The starting design is a nanobody (VHH) set against a carboxypeptidase regulatory-like domain-containing protein from Variovorax. Every structure and outcome here is computed, and none is measured.

Target: MSDKFDARAPWDASFAARLPGKLLLVGLTYLDADGKLIDKQQIFGRIMSATPRDGISLRLEGRRTGERYSLPPDTRAFRKVRPGQYRLHATGEVVVDPDYTVTFTIQKQARRPPATIH

Starting binder: EVQLVESGGGLVQPGGSLRLSCTASGMIFWNNRMGWYRQAPGNQRELAATITNFGTTKYADSVKGRFTISRDKNTVYLQMNSLKPEDTAVYYCHLRIDDLGPDDDNYWGQGTQVTVSS

The predicted pose of the binder on its target:
Amino acid sequence: MSDKFDARAPWDASFAARLPGKLLLVGLTYLDADGKLIDKQQIFGRIMSATPRDGISLRLEGRRTGERYSLPPDTRAFRKVRPGQYRLHATGEVVVDPDYTVTFTIQKQARRPPATIH
Amino acid sequence: EVQLVESGGGLVQPGGSLRLSCTASGMIFWNNRMGWYRQAPGNQRELAATITNFGTTKYADSVKGRFTISRDKNTVYLQMNSLKPEDTAVYYCHLRIDDLGPDDDNYWGQGTQVTVSS
Repeated sequence: MSDKFDARAPWDASFAARLPGKLLLVGLTYLDADGKLIDKQQIFGRIMSATPRDGISLRLEGRRTGERYSLPPDTRAFRKVRPGQYRLHATGEVVVDPDYTVTFTIQKQARRPPATIH
Repeated sequence: EVQLVESGGGLVQPGGSLRLSCTASGMIFWNNRMGWYRQAPGNQRELAATITNFGTTKYADSVKGRFTISRDKNTVYLQMNSLKPEDTAVYYCHLRIDDLGPDDDNYWGQGTQVTVSS
């Protein structure tokens, strides 16, 4: 019985190897602990490296030019996009011909502050 | 919710060793750092050591060469060697989530006492 590949493995090494140099448009959606939307952000930049250990490292552009940021090592969420001009809702910036988009949803956790009872 | 639980504190003679551990629970975004701050009576809370999800470390000058921080997923360890009376403090586990979100993402444990008797 031959082994079968998991078609949706989190990391596709062959795909990831082609990512450096590509322009990525990133959507970040922030939910509170109850799942309510509290914010959205969009960032974009060039992929500098993509490895399972260090994730997907970006050199950001636009309003964040010069910043570096690493995204989780998960290639499943990447979507190829058509050439064109993409206006970012959150900032009004225009991204020309991004190669891919990816979206992450981040649930902010409720935290209990340390007790300071006197 | 995010919770941090420290352990490993105690009483030790000068020159002795202790190992602190801290486990973070909850939904923790990929890009983060964990570590310890310490607070002696009458002083402000100060950094002892931090480590990012990528293994990048930072140490206060007062502990370099004596303390080693390490990390396995959401558990962080502080190996404290060659302990001195001036290391006596409450050691607080700290988590910072670097998700680019709108609010401060700093979380603190309840603290563990380290006492180095002279």

Numbering runs sequentially along each chain, with no antibody scheme. The binder's CDR1 (Phe29, Trp30, Asn31) and CDR2 (Phe54) cover the target's stretch from Tyr69 to Pro73. CDR3 lies across target strands bearing Tyr30, Ile43 and Ile106, with binder Asp99 and Asp105 both pairing with target Lys108.

With valine in place of Trp30 and tyrosine in place of Asp99, the target is predicted to find the binder a tighter partner. Val30 gives up tryptophan's contacts around target Ser70 to Pro73 and rests on target Ile106. Tyr99 trades a salt bridge for packing against target Lys108, while staying against target Tyr30 and Ile106. A ring plausibly suits that largely nonpolar patch, though neither edit can be credited alone. This variant becomes the parent.

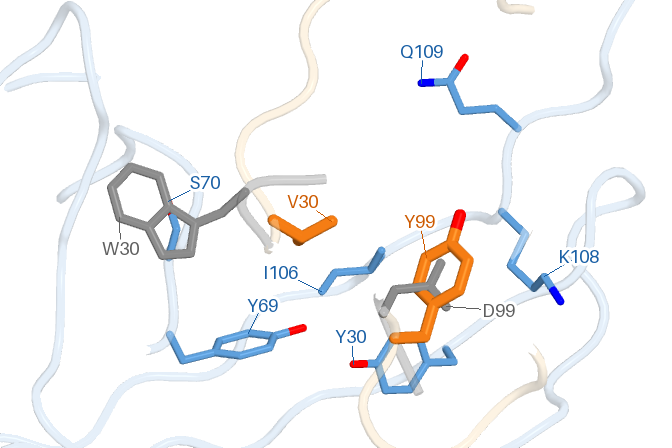
Valine in place of Trp30 and tyrosine in place of Asp99 near target Tyr30, Ile106 and Lys108, with old side chains gray, new ones orange and target residues blue. Here and below, any dashes link polar atoms that lie close in one sampled model; some don't hold up in repeat predictions, and the text doesn't count them.

From what the model says, aspartate in place of Gly101 with serine in place of Pro102 likely diminishes binding. Asp101 pairs with target Arg64 and Ser102 hydrogen-bonds to target Lys108, but proline's packing on target Ile38 and Asp39 goes, as does binder Asp105's salt bridge. The new polar contacts apparently don't repay those losses, and the parent stays.

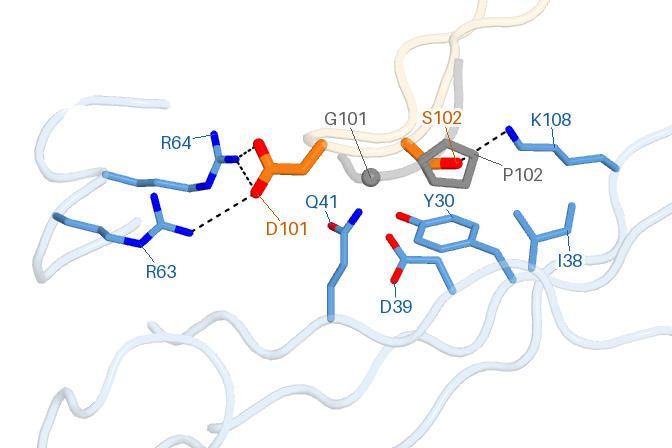
Aspartate in place of Gly101 and serine in place of Pro102, near target Asp39, Arg64 and Lys108.

Tyrosine in place of Gly101 with valine in place of Asp105 sends predicted affinity sharply down. No reliable pose emerges, so only the parent's contacts offer clues. Gly101 grazes target Tyr30, Asp39 and Gln41, where a ring may not fit, and valine cannot pair with target Lys108.

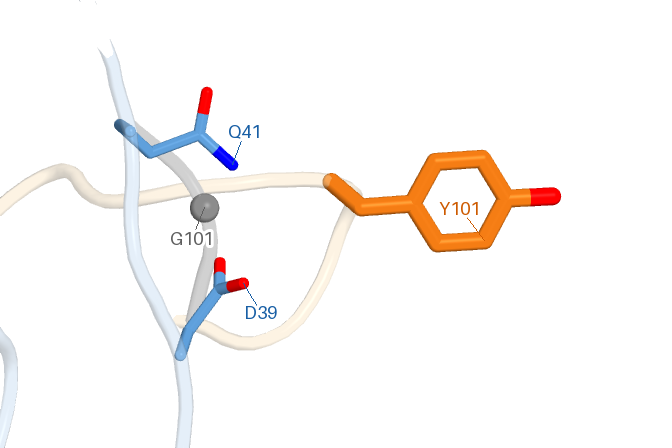
Tyrosine in place of Gly101, overlaid on the parent's pose beside target Asp39 and Gln41.

The binder bearing lysine in place of Phe29 and alanine in place of Asp105 falls far short of the parent in the model, with no settled placement. In the parent, Phe29 lies against target Pro72 and Pro73. Lysine is probably a poor match for those rings, and alanine removes the charge facing target Lys108.

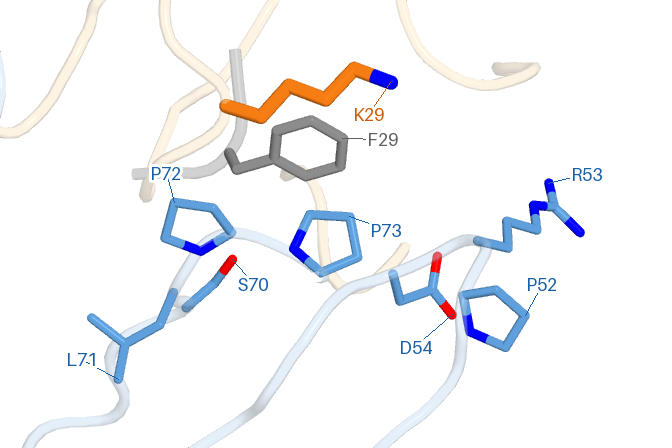
Lysine in place of Phe29, near target Ser70, Pro72 and Pro73.

Put arginine in place of Tyr99 and valine in place of Gly101, and the target is expected to find a much looser partner. The pose is uncertain, but arginine would bring positive charge beside target Lys108, where tyrosine packs, and valine may restrict the CDR3 backbone.

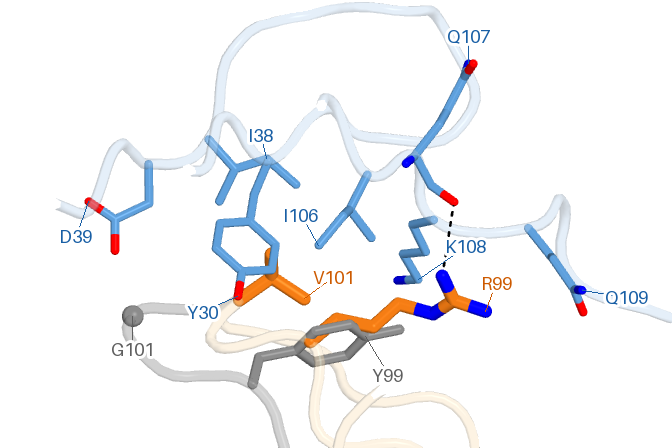
Arginine in place of Tyr99 and valine in place of Gly101, near target Tyr30, Asp39 and Lys108.

By the model's account, threonine in place of Val30 with glutamate in place of Gly101 likely weakens binding greatly. Thr30 loses valine's contact with target Ile106. Glu101 reaches target Arg63 and Arg64 but also approaches target Asp39, which should repel it. Binder Glu1 loses its salt bridge to target Arg112 too.

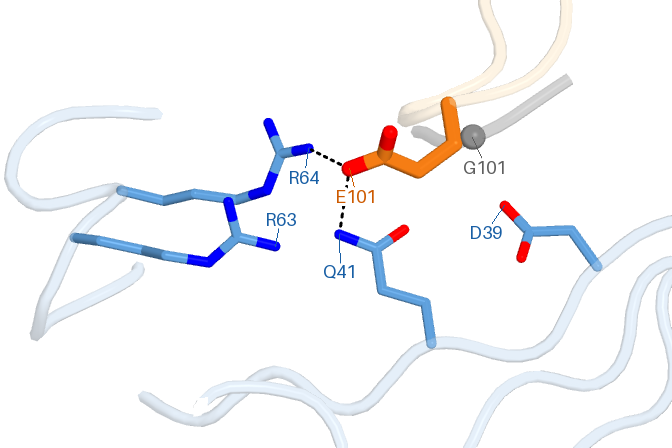
Glutamate in place of Gly101, among target Asp39, Gln41, Arg63 and Arg64.

For leucine in place of Phe29 with arginine in place of Phe54, the affinity forecast is steeply down, and the model cannot place the binder with confidence. Phe54 normally covers target Arg68, Tyr69 and Ser70, so arginine would face a like charge. Leucine may also fit the target's prolines less well than a flat ring.

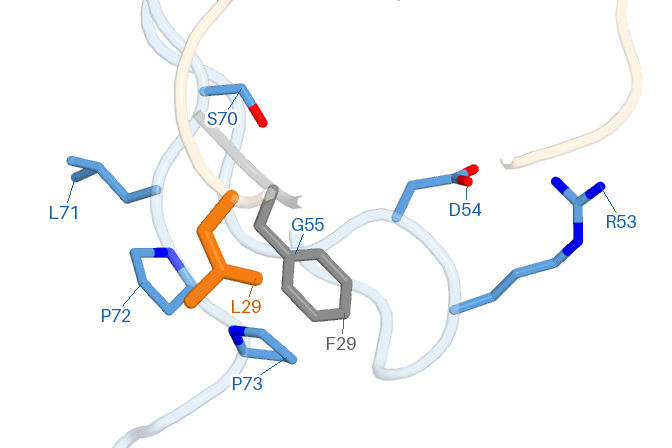
Leucine in place of Phe29, overlaid on the parent's pose near target Pro72 and Pro73.

A binder carrying glycine in place of Tyr99 and tryptophan in place of Asp105 is predicted to underperform the parent badly. There is no trustworthy pose, but the edits remove both the ring and the acid that meet target Lys108, a plausible cause.

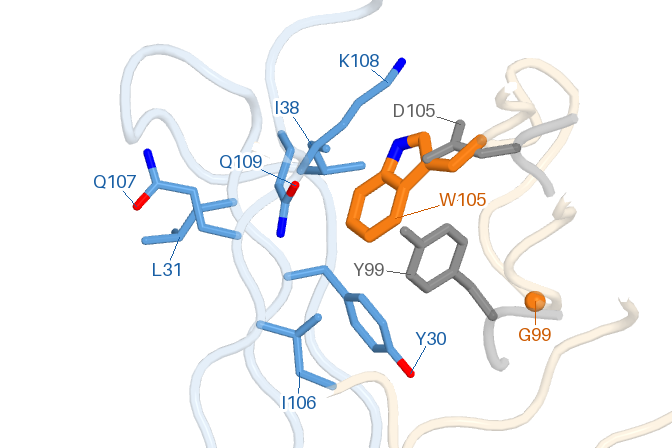
Glycine in place of Tyr99 and tryptophan in place of Asp105, near target Tyr30, Ile106 and Lys108.

With isoleucine in place of both Leu100 and Pro102, the target gets a tighter partner in the model. Ile100 keeps leucine's contacts with target Tyr30, Ile43 and Tyr69 and adds target Leu28, Gln41 and Arg64. Ile102 stays on target Tyr30 and Asp39 and exchanges target Ile38 for Lys108. Fuller packing across the strands probably explains the gain, and both edits are carried forward.

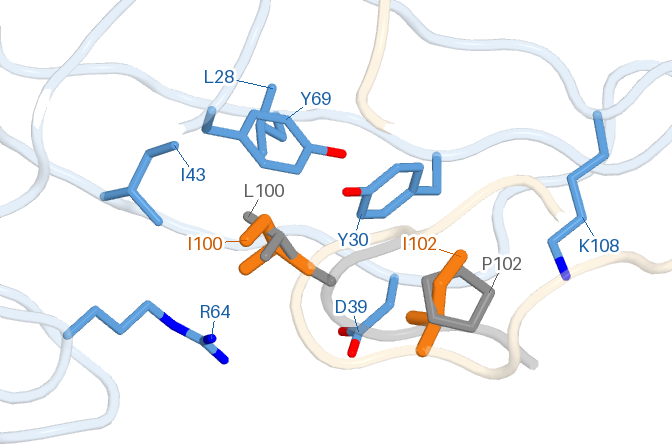
Isoleucine in place of Leu100 and Pro102, near target Leu28, Tyr30, Ile43, Tyr69 and Lys108.

The model suggests that tryptophan in place of Phe29 with tyrosine in place of Ile100 greatly diminishes binding. Trp29 keeps the proline contacts and adds target Arg53 and Asp54. Tyr100 reaches target Leu60 but leaves target Leu28 and Ile43, and binder Asp98 loses its backbone hydrogen bond to target Tyr69. Tyrosine may be too bulky here, though tryptophan could share the blame.

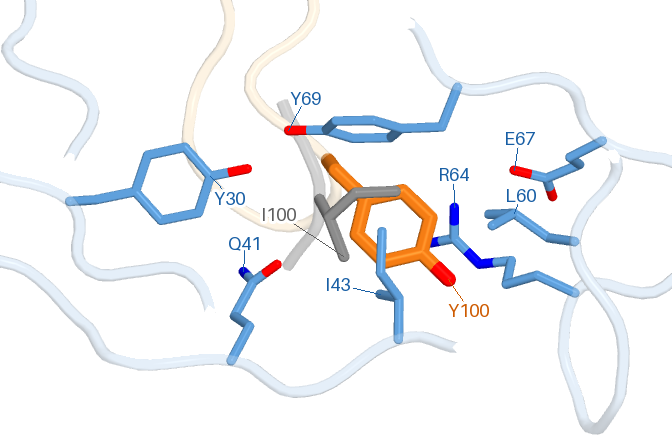
Tyrosine in place of Ile100, among target Gln41, Ile43, Leu60, Arg64 and Tyr69.

Leucine in place of Met27 with glycine in place of Tyr107 brings predicted affinity down. Binder position 27 only brushes target Gln109 either way. Tyr107 hydrogen-bonds to that residue's backbone and leans on target Arg111, and glycine does neither. New hydrogen bonds from the CDR1 backbone to target Gln109 seem not to compensate.

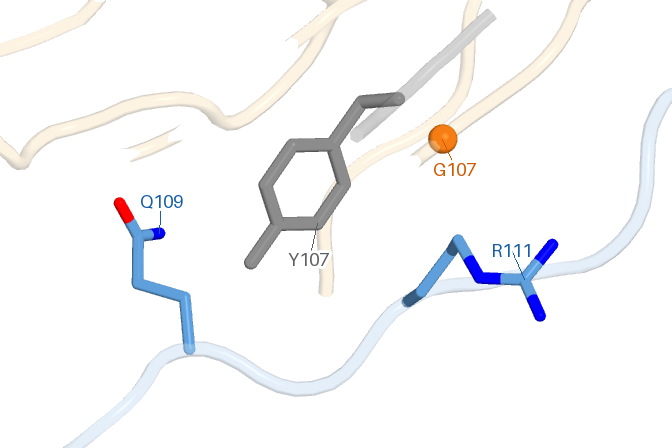
Glycine in place of Tyr107, beside target Gln109 and Arg111.

The variant with asparagine in place of Asp98 and tyrosine in place of Asp105 trails far behind the parent in the prediction and finds no dependable pose. Asp98 bonds to target Tyr69 through its own backbone, which asparagine could also do. Losing the salt bridge to target Lys108 is the readier explanation, but it isn't isolated.

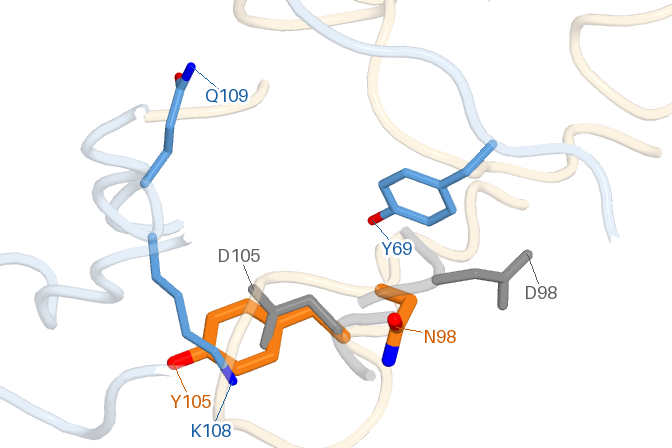
Asparagine in place of Asp98 and tyrosine in place of Asp105, overlaid on the parent's pose near target Tyr69 and Lys108.

If serine goes in place of Asn31 and aspartate in place of Thr56, the target is expected to find a tighter partner. Ser31 gives up a hydrogen bond to target Arg68's backbone but stays on target Tyr69 and gains a backbone-to-backbone bond with target Ser70. In CDR2, Asp56 forms a salt bridge with target Arg68, which threonine scarcely reaches. Both changes could help, and this becomes the parent.

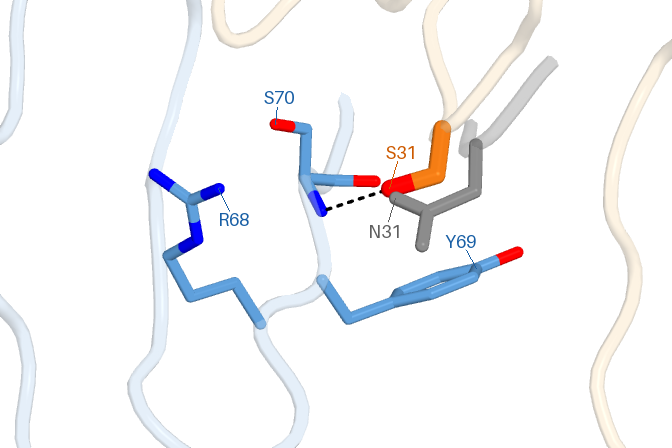
Serine in place of Asn31, beside target Arg68, Tyr69 and Ser70.

Going by the model, glutamine in place of Phe54 with tryptophan in place of Asp103 likely weakens binding severely, leaving the pose unresolved. Glutamine removes the aromatic cover over target Arg68 to Ser70. Asp103 uses its backbone to bond to target Lys108, so the contacts don't explain what tryptophan might cost.

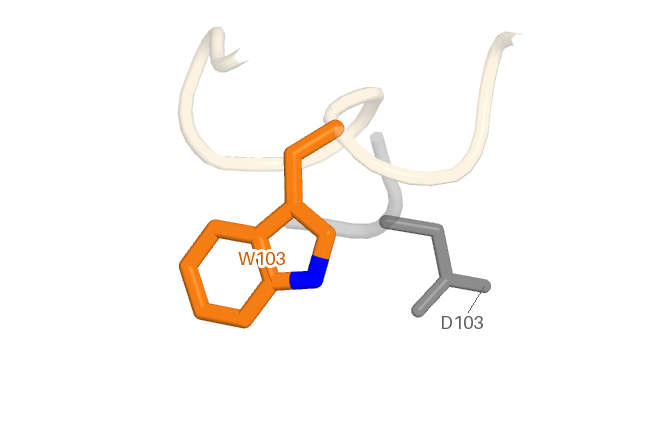
Tryptophan in place of Asp103, overlaid on the parent's pose, with no target residue near enough to draw.

Serine in place of Gly26 with methionine in place of Ile102 leaves predicted affinity about flat. Binder position 26 goes from a glancing contact with target Gln109 to no steady one. Met102 keeps target Tyr30 and Lys108 while swapping target Asp39 for Ile38, apparently an even trade. The parent is kept.

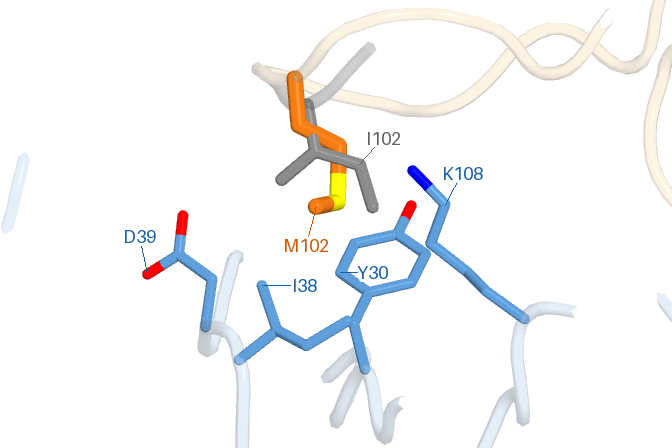
Methionine in place of Ile102, near target Tyr30, Ile38, Asp39 and Lys108.

The binder bearing leucine in place of Ser31 and histidine in place of Asn53 is computed to do far worse than the parent, with no convincing placement. Both original residues hydrogen-bond to target Ser70, and larger side chains may disrupt that close polar fit.

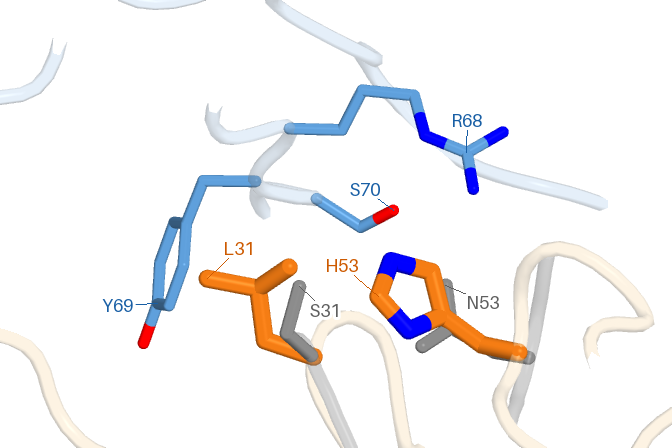
Leucine in place of Ser31 and histidine in place of Asn53, overlaid on the parent's pose beside target Arg68, Tyr69 and Ser70.

The best design overall carries Val30, Ser31, Asp56, Tyr99, Ile100 and Ile102. It is predicted to bind far better than the start, with a confidently modelled interface.

Final binder: EVQLVESGGGLVQPGGSLRLSCTASGMIFVSNRMGWYRQAPGNQRELAATITNFGDTKYADSVKGRFTISRDKNTVYLQMNSLKPEDTAVYYCHLRIDYIGIDDDNYWGQGTQVTVSS

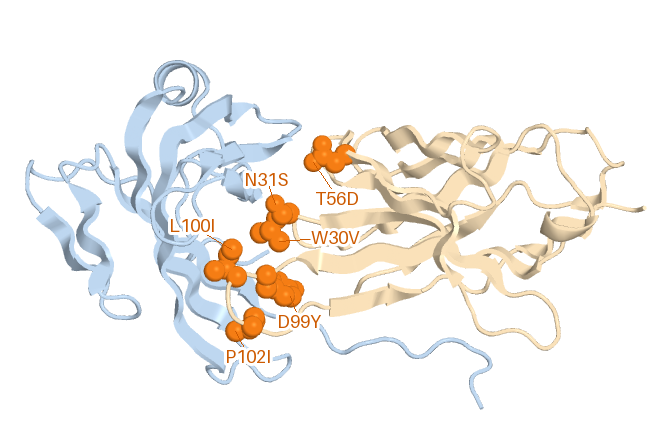
The final complex, with the target pale blue, the binder pale orange and side chains that differ from the start as orange spheres.

Since the edits all come in pairs, preferences at single positions are inferences. Along the target's Arg68 to Pro73 stretch, the predictions favor phenylalanines at binder positions 29 and 54, valine at 30, small hydrogen-bonding residues at 31 and 53, and an acid at 56 facing target Arg68. In CDR3 they favor an aromatic at 99 against target Tyr30, a branched aliphatic at 100 against target Leu28 and Ile43, isoleucine or methionine at 102, and tyrosine kept at 107.

They disfavor replacing binder Gly101, even when that adds salt bridges, and removing binder Asp105, the partner of target Lys108: every variant doing either is predicted to bind more weakly. They also argue against positive side chains beside target Arg68 or Lys108, and against extra bulk at binder positions 31, 53 and 100.